Interviewer: What is the target, and where does the binder sit?

Designer: It is a bacterial DNA polymerase, possibly just one domain. An 88-residue minibinder lays two helices across its helices, strands and loops, where hydrophobic patches lie among charged residues. All structures and outcomes here are computed, not measured.

Interviewer: The target sequence is: MKRDALLNRVKHAINSVDRQAKIILYGSRARGDFDNDSDWDLLVLLPKSADYEEEKQVRKTLFQLELESGEVLSTIVDTISAWNSERNRFSPFYQNVKKEGIVL

The starting binder is: MSEDEKEELIEKFFILIEKKQKRYRKRFERIEQSEDFYSADNRYSFWKLLTNSHRELAYWFDFLADILDDEEFDEFIKELIRERRRRR

A model of the two together, with the target as the first chain:
Amino acid sequence: MKRDALLNRVKHAINSVDRQAKIILYGSRARGDFDNDSDWDLLVLLPKSADYEEEKQVRKTLFQLELESGEVLSTIVDTISAWNSERNRFSPFYQNVKKEGIVL
Amino acid sequence: MSEDEKEELIEKFFILIEKKQKRYRKRFERIEQSEDFYSADNRYSFWKLLTNSHRELAYWFDFLADILDDEEFDEFIKELIRERRRRR
């Protein structure tokens, strides 16, 4: 499956669960230094109202897409508030995602 | 779901699990081999990675439990154990 088709499928799959979810591609597929076996590194940010059941539904729809496509979608799920917390905002991980991340 | 469709799904599941476990292992190794292993950032990244890997793993088995009966699920677990023993 081509990059644009896969990412559109990811966006549609997650938006079917929560239209307020923010989806960020990061890592080698965002930087452009990937190989054919590289993961698709995804950060999914859910609104504060999201609960564990919503996270399960996000992971379910992404897992189904992994099975269909044969691609690995390495997904971190967090809330927008936890992601933007003071503890996290100054971490190198947060800064790298802000620098290289692509919002879907 | 037909028996043929179940077998195909189970095979794809094994392939996908193997790929994801290998990639989680590589990410943990990067943190473990860092000069700053105990830094605040590596502790946060490790905790985040560990939490996400366990939640994803739990979902994988919940997914299979929805489509396999008890005997089929037991056989899947046996095969998973055999695969892990072969990789030692």
């Amino acid at each position: 499956m081509k990059r644009d088709a896969l990412l559109n499928r990811v966006k549609h799959a997650i938006n079917s669960v929560d239209r307020q979810a923010k989806i960020i591609l990061y890592g080698s597929r965002a930087r452009g230094d990937f190989d054919n076996d590289s993961d698709w590194d995804l950060l999914v940010l859910l609104p504060k109202s999201a609960d564990y059941e919503e996270e399960k539904q996000v992971r379910k729809t992404l897992f189904q897409l992994e099975l269909e496509s044969g691609e690995v979608l390495s997904t971190i799920v967090d809330t927008i508030s936890a992601w933007n917390s003071e503890r996290n905002r100054f971490s190198p991980f947060y800064q790298n995602v802000k620098k290289e991340g692509i919002v879907l | 779901m037909s028996e043929d469709e179940k077998e195909e799904l189970i095979e794809k599941f094994f392939i996908l699990i193997e790929k994801k476990q290998k990639r989680y292992r590589k990410r943990f190794e990067r943190i473990e081999q860092s000069e700053d292993f105990y830094s605040a950032d590596n502790r946060y990244s490790f905790w985040k990675l560990l939490t996400n890997s366990h939640r994803e793993l739990a979902y994988w088995f919940d997914f299979l439990a929805d489509i396999l009966d008890d005997e089929e699920f037991d056989e899947f677990i046996k095969e998973l154990i055999r695969e892990r023993r072969r990789r030692r």

What happens with the binder mutations K12Q, R27Q, K48V and R55K?

Designer: K12 grazes target L67, while R27, K48 and R55 form salt bridges with target D39 and D41, D78, and E55, respectively. This candidate is predicted to bind worse. It has no reliable pose, perhaps because several charge pairs are disturbed together.

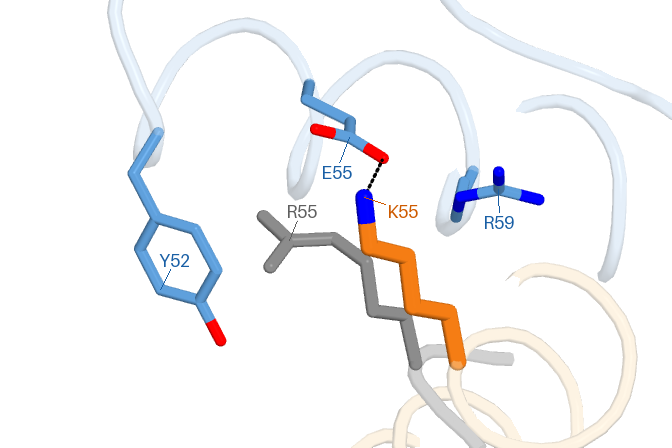
R55K near target Y52, E55 and R59, with the old side chain gray, the new orange and target residues blue. Dashes in these pictures mark polar contacts in a single prediction; the text counts only contacts that most of the models share.

Interviewer: And Y44L, K48T, N52S and R55G?

Designer: Y44 hydrogen-bonds to target N88, and N52 to target R59 and V77, while K48 and R55 make those bridges. The result is a predicted loss. No convincing pose emerges; the shorter side chains may not reach their partners.

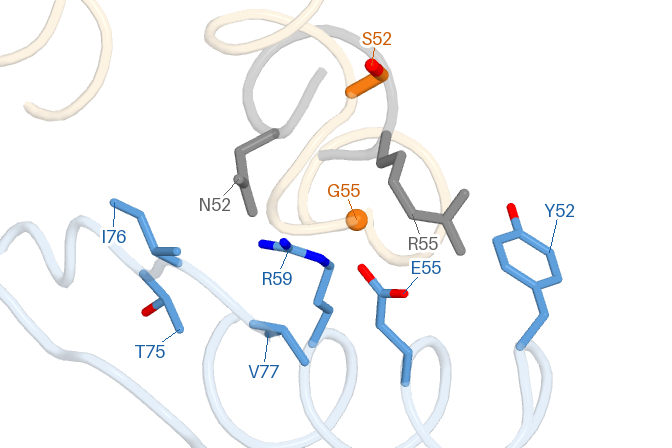
N52S and R55G, overlaid on the earlier pose, near target E55, R59 and I76.

Interviewer: What about K48Y alone?

Designer: K48 pairs with target D78. The candidate is expected to be a stronger binder and becomes the parent sequence. Tyrosine hydrogen-bonds to D78 and lies against target I76, W83 and F93, apparently satisfying the acid while covering a hydrophobic patch.

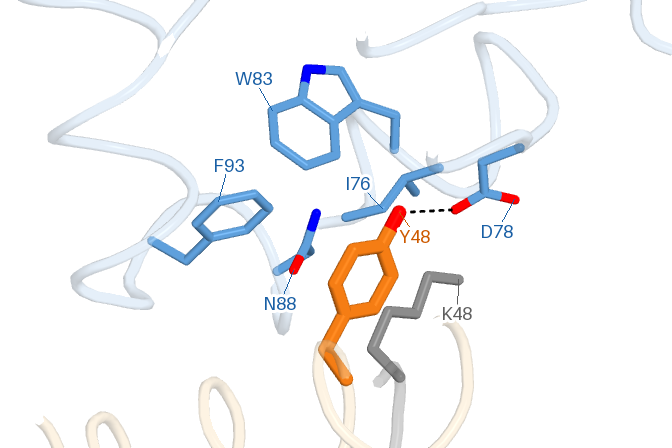
K48Y among target I76, D78, W83 and F93.

Interviewer: L16H with Y38R?

Designer: L16 rests on target E66 and L67; Y38, in a loop, has no lasting contact. The pair brings a predicted gain and is kept. H16 hydrogen-bonds to target E66 and the E71 backbone, while R38 stays unengaged. Histidine may suit this partly polar edge, though neither mutation is tested alone.

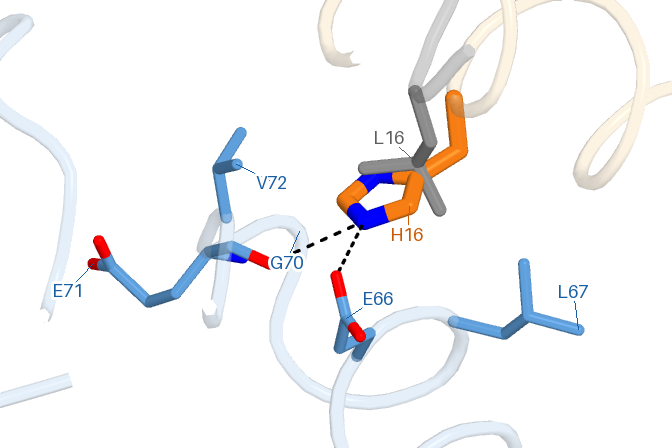
L16H beside target E66, L67, E71 and V72.

Interviewer: How does S45V fare?

Designer: S45 hydrogen-bonds to target S91 and the F93 backbone. Valine is predicted to destabilize the complex. It touches F93, but that probably cannot replace the hydroxyl's bonds.

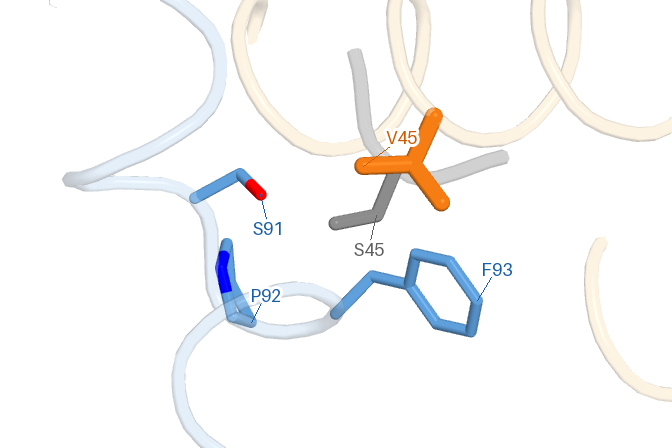
S45V beside target S91, P92 and F93.

Interviewer: R23Q, D41Y, E56S and D62R?

Designer: Binder R23 and D41 pair with target D39 and R87, E56 bonds to the target's T75 backbone, and D62 brushes target Y52. This is expected to be a much weaker binder. Its pose is uncertain, and no single mutation can be blamed.

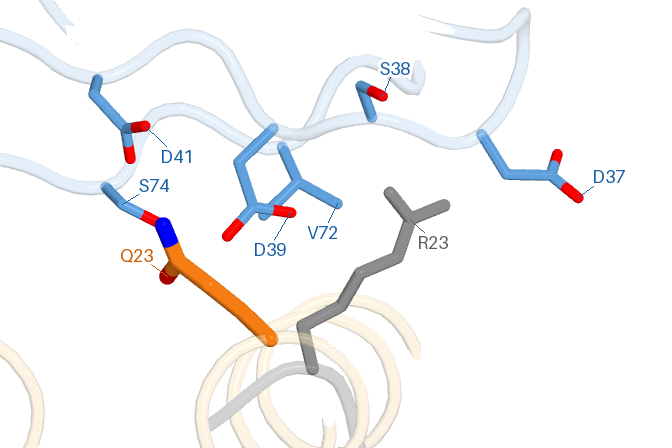
R23Q, overlaid on the earlier pose, near target D37, D39 and D41.

Interviewer: What does Y44P do?

Designer: Y44 leans on target R87 and N88. The candidate is predicted to bind worse. Proline only skims R87, and neighboring binder residues lose target R87 and F90. Lacking a backbone NH, proline may distort the second helix.

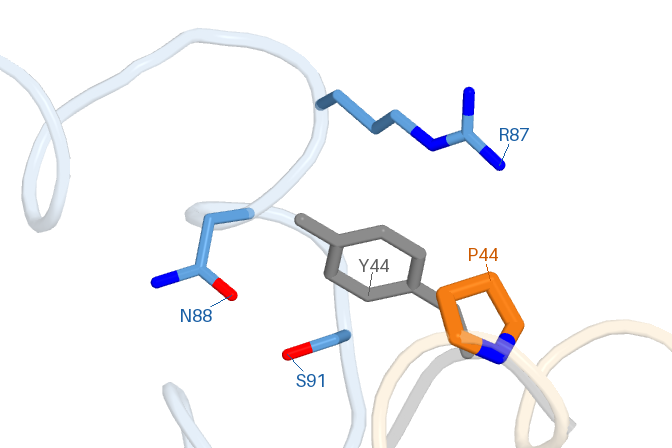
Y44P near target R87, N88 and S91.

Interviewer: And R55W?

Designer: R55 bridges to target E55, close to the target's positive R59. The predicted loss is large. Tryptophan merely grazes target Y52, suggesting that it gives up a charge pair for little packing.

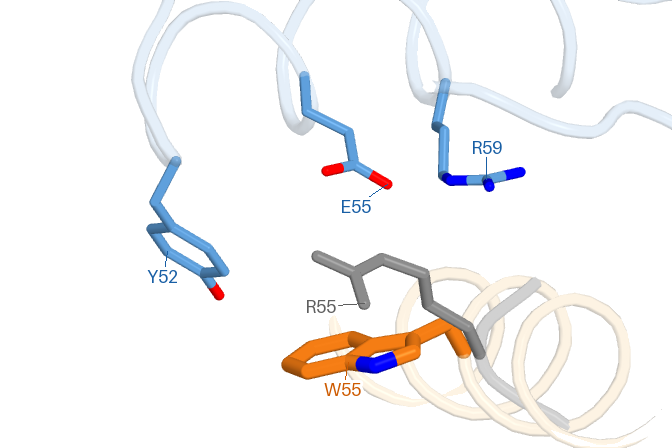
R55W near target Y52, E55 and R59.

Interviewer: A40E with Y59F?

Designer: The A40 backbone bonds to target R87, and Y59 lies against target Y52, E55, K56 and R59. Predicted binding is about the same, so the parent sequence stays. F59 keeps those contacts, suggesting the ring matters most. E40 has no steady partner and binder D41 loses its R87 bridge, so those links seem dispensable.

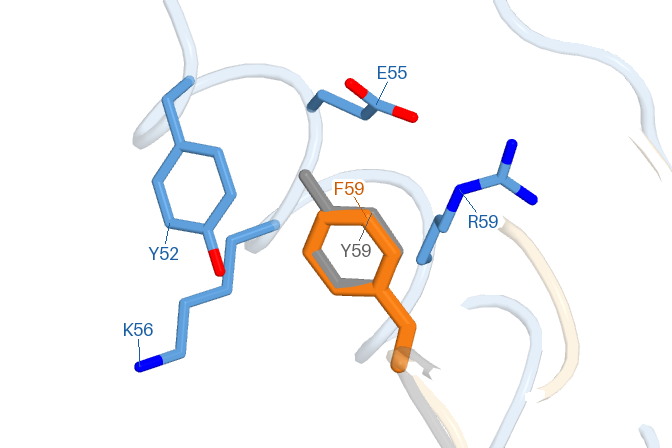
Y59F against target Y52, E55, K56 and R59.

Interviewer: K20W with F63Y?

Designer: K20 pairs with target E66 and bonds to the L73 backbone; binder F63 contacts target K56, R59, K60 and F63. This candidate is predicted to bind far worse. W20 finds no stable partner, and Y63 retains only target K60 and F63. Either change could be responsible.

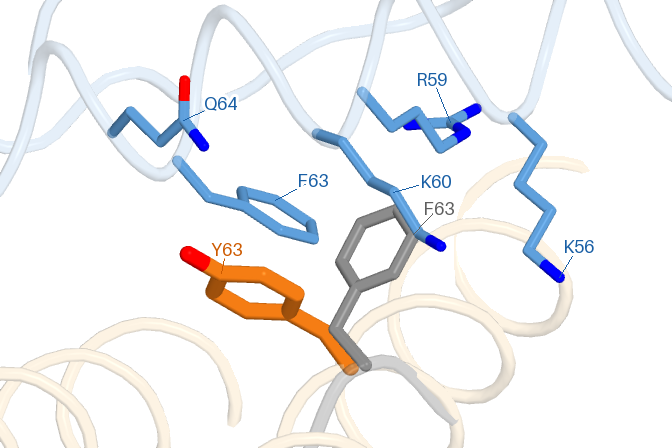
Binder F63Y near target K56, R59, K60 and F63.

Interviewer: What about A40D, N52F, R55H and E56Q?

Designer: In order, the old residues contact target R87, I76, E55 and T75. The set is predicted to destabilize the complex greatly. There is no dependable pose, but crowding at position 52 or losing arginine's bridge could contribute.

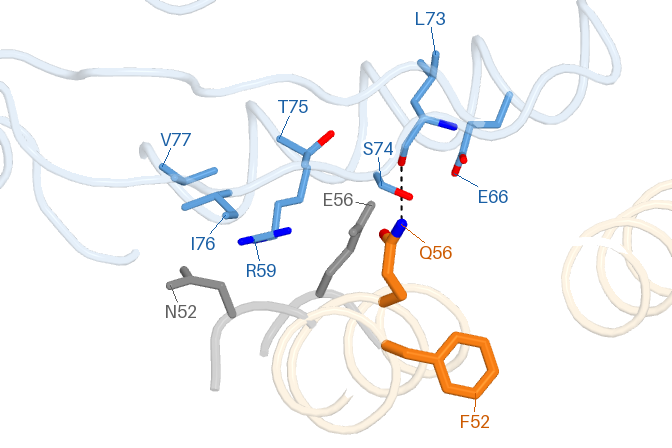
E56Q and N52F near target R59, T75 and I76.

Interviewer: R27Y, N42I, S45A and Y59F?

Designer: R27 bridges to target D41, N42 brushes target P92, S45 bonds to target S91 and F93, and Y59 covers the target helix around K56. A large predicted loss follows, with the pose unresolved. Y59F seemed tolerated earlier, so suspicion falls on the others, including removal of serine's hydroxyl.

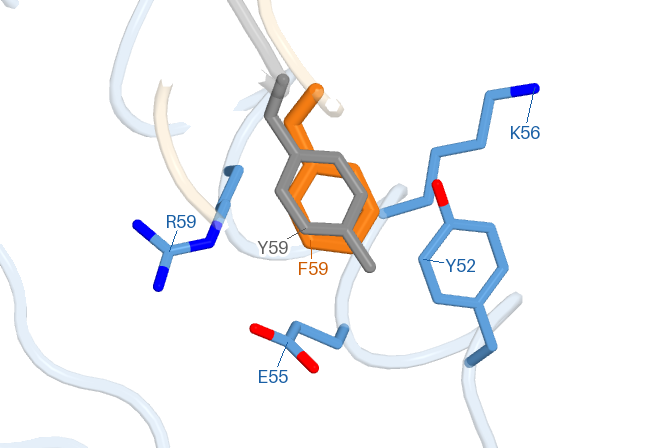
Y59F beside target Y52, E55, K56 and R59.

Interviewer: F13M with D41V?

Designer: F13 touches target F63, while binder D41 meets target R87 and F90. This is expected to be a weaker binder. M13 shifts to target L67 and V41 to target P92. The F90 contact also vanishes with S45V and Y44P, so it may matter, although F13M clouds the comparison.

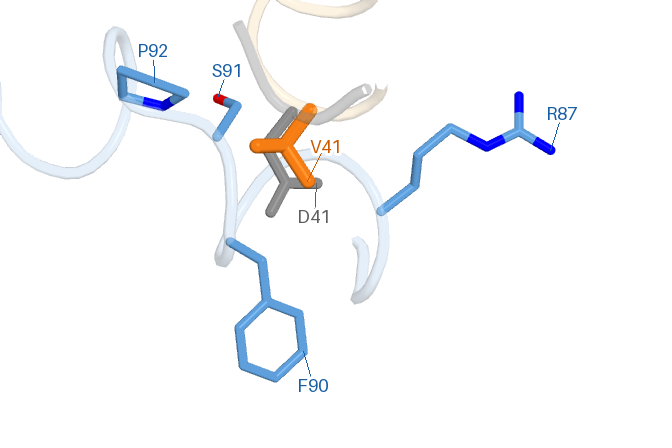
Binder D41V near target R87, F90 and P92.

Interviewer: And E56Y?

Designer: E56 sits against target R59, S74 and T75 and bonds to the T75 backbone, despite the target's negative E66 nearby. Tyrosine is predicted to make binding much worse. No reliable pose remains; the ring is probably too bulky to preserve that fit.

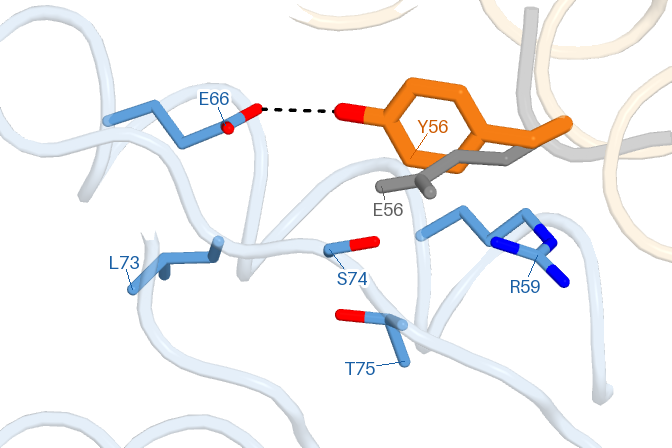
E56Y near target R59, E66, S74 and T75.

Interviewer: How about R27K?

Designer: R27 now bridges only to target D41. Lysine is predicted to stabilize the complex and joins the parent sequence. It pairs with both target D39 and D41, while R23 loses its D39 bridge. Binder K19 and K20 gain contacts too, so the first helix may settle better overall.

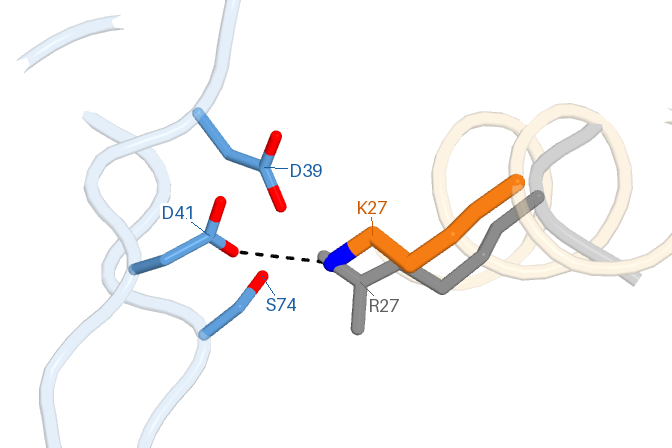
R27K near target D39, D41 and S74.

Interviewer: And R23V?

Designer: R23 bonds to the target's D37 backbone and touches V72. Predicted binding is essentially unchanged, so arginine stays. Valine rests on target D39 and V72, and K27 may already satisfy the nearby acids.

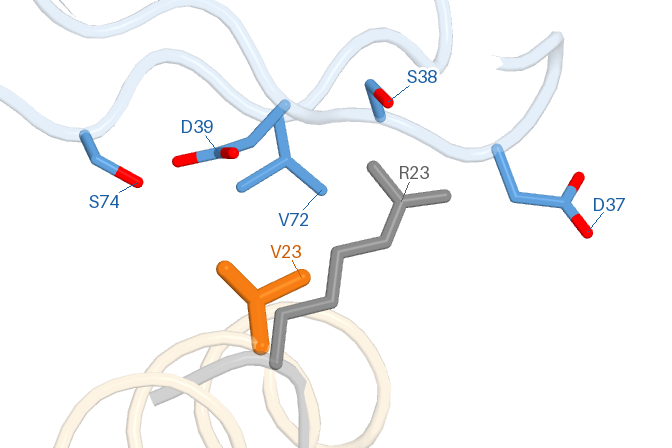
R23V near target D37, D39 and V72.

Interviewer: K19Q, K27M, N42M and Y44S?

Designer: K19 bonds to the target's G70 backbone, K27 bridges those two acids, N42 grazes target P92, and Y44 touches target R87 and N88. This candidate is predicted to bind better and becomes the parent sequence. M42 settles against P92, while Q19 and S44 make only glancing contacts and M27 none that lasts. Binder E5 and E8 gain target L67, and K12 gains target E66. New packing may outweigh the lost bonds, but the credit cannot be divided.

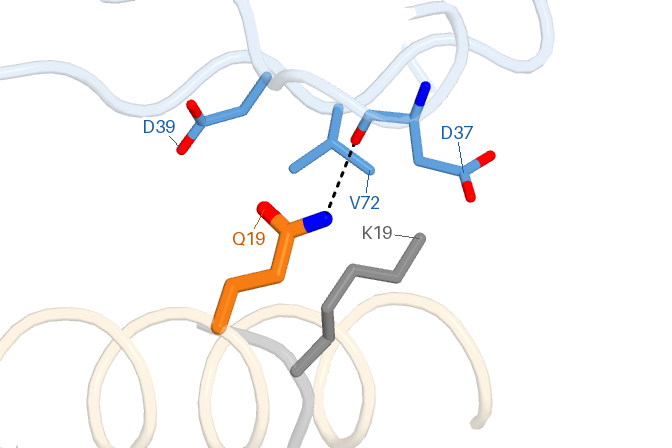
K19Q, with the old binder overlaid on the new pose, near target D37, D39 and V72.

Interviewer: E8D, D41T, S45Y and E56M?

Designer: Binder E8 and D41 touch target L67 and F90, while S45 and E56 bond to the target backbone at F93 and T75. The candidate is expected to be a far weaker binder. Its placement is uncertain, but the result fits earlier losses at positions 45 and 56.

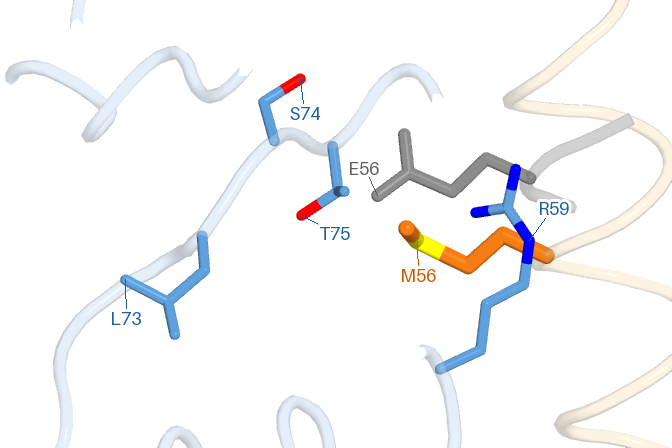
E56M near target R59, S74 and T75.

Interviewer: Which design comes out best overall?

Designer: The one carrying L16H, K19Q, R27M, Y38R, N42M, Y44S and K48Y, predicted to bind far better than the start, with a confidently modelled interface: MSEDEKEELIEKFFIHIEQKQKRYRKMFERIEQSEDFRSADMRSSFWYLLTNSHRELAYWFDFLADILDDEEFDEFIKELIRERRRRR

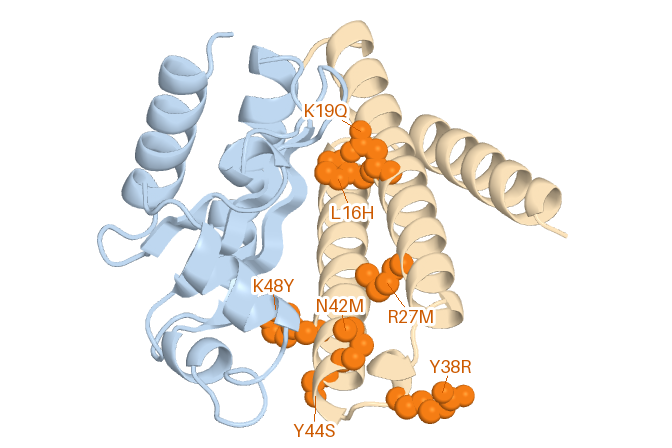
The final complex, with the target pale blue, the binder pale orange and side chains that differ from the start as orange spheres.

Interviewer: So what does this target want from a binder?

Designer: The predictions favor an interface carried by the second helix. Single mutations give the clearest evidence: a small hydroxyl at 45 for target S91 and F93, tyrosine at 48 for the hydrophobic patch beside target D78, arginine at 55 for target E55, and glutamate at 56 for the target's T75 backbone.

Less directly, they favor aromatic rings at 59, 60 and 63 around target F63, methionine at 42 against target P92, and histidine at 16 beside target E66. The first helix's charges seem more adjustable, with R23 pairing with target D39 and D41 once position 27 is neutral. The predictions argue against proline at 44, removing the hydroxyl at 45, and bulky rings at 55 or 56.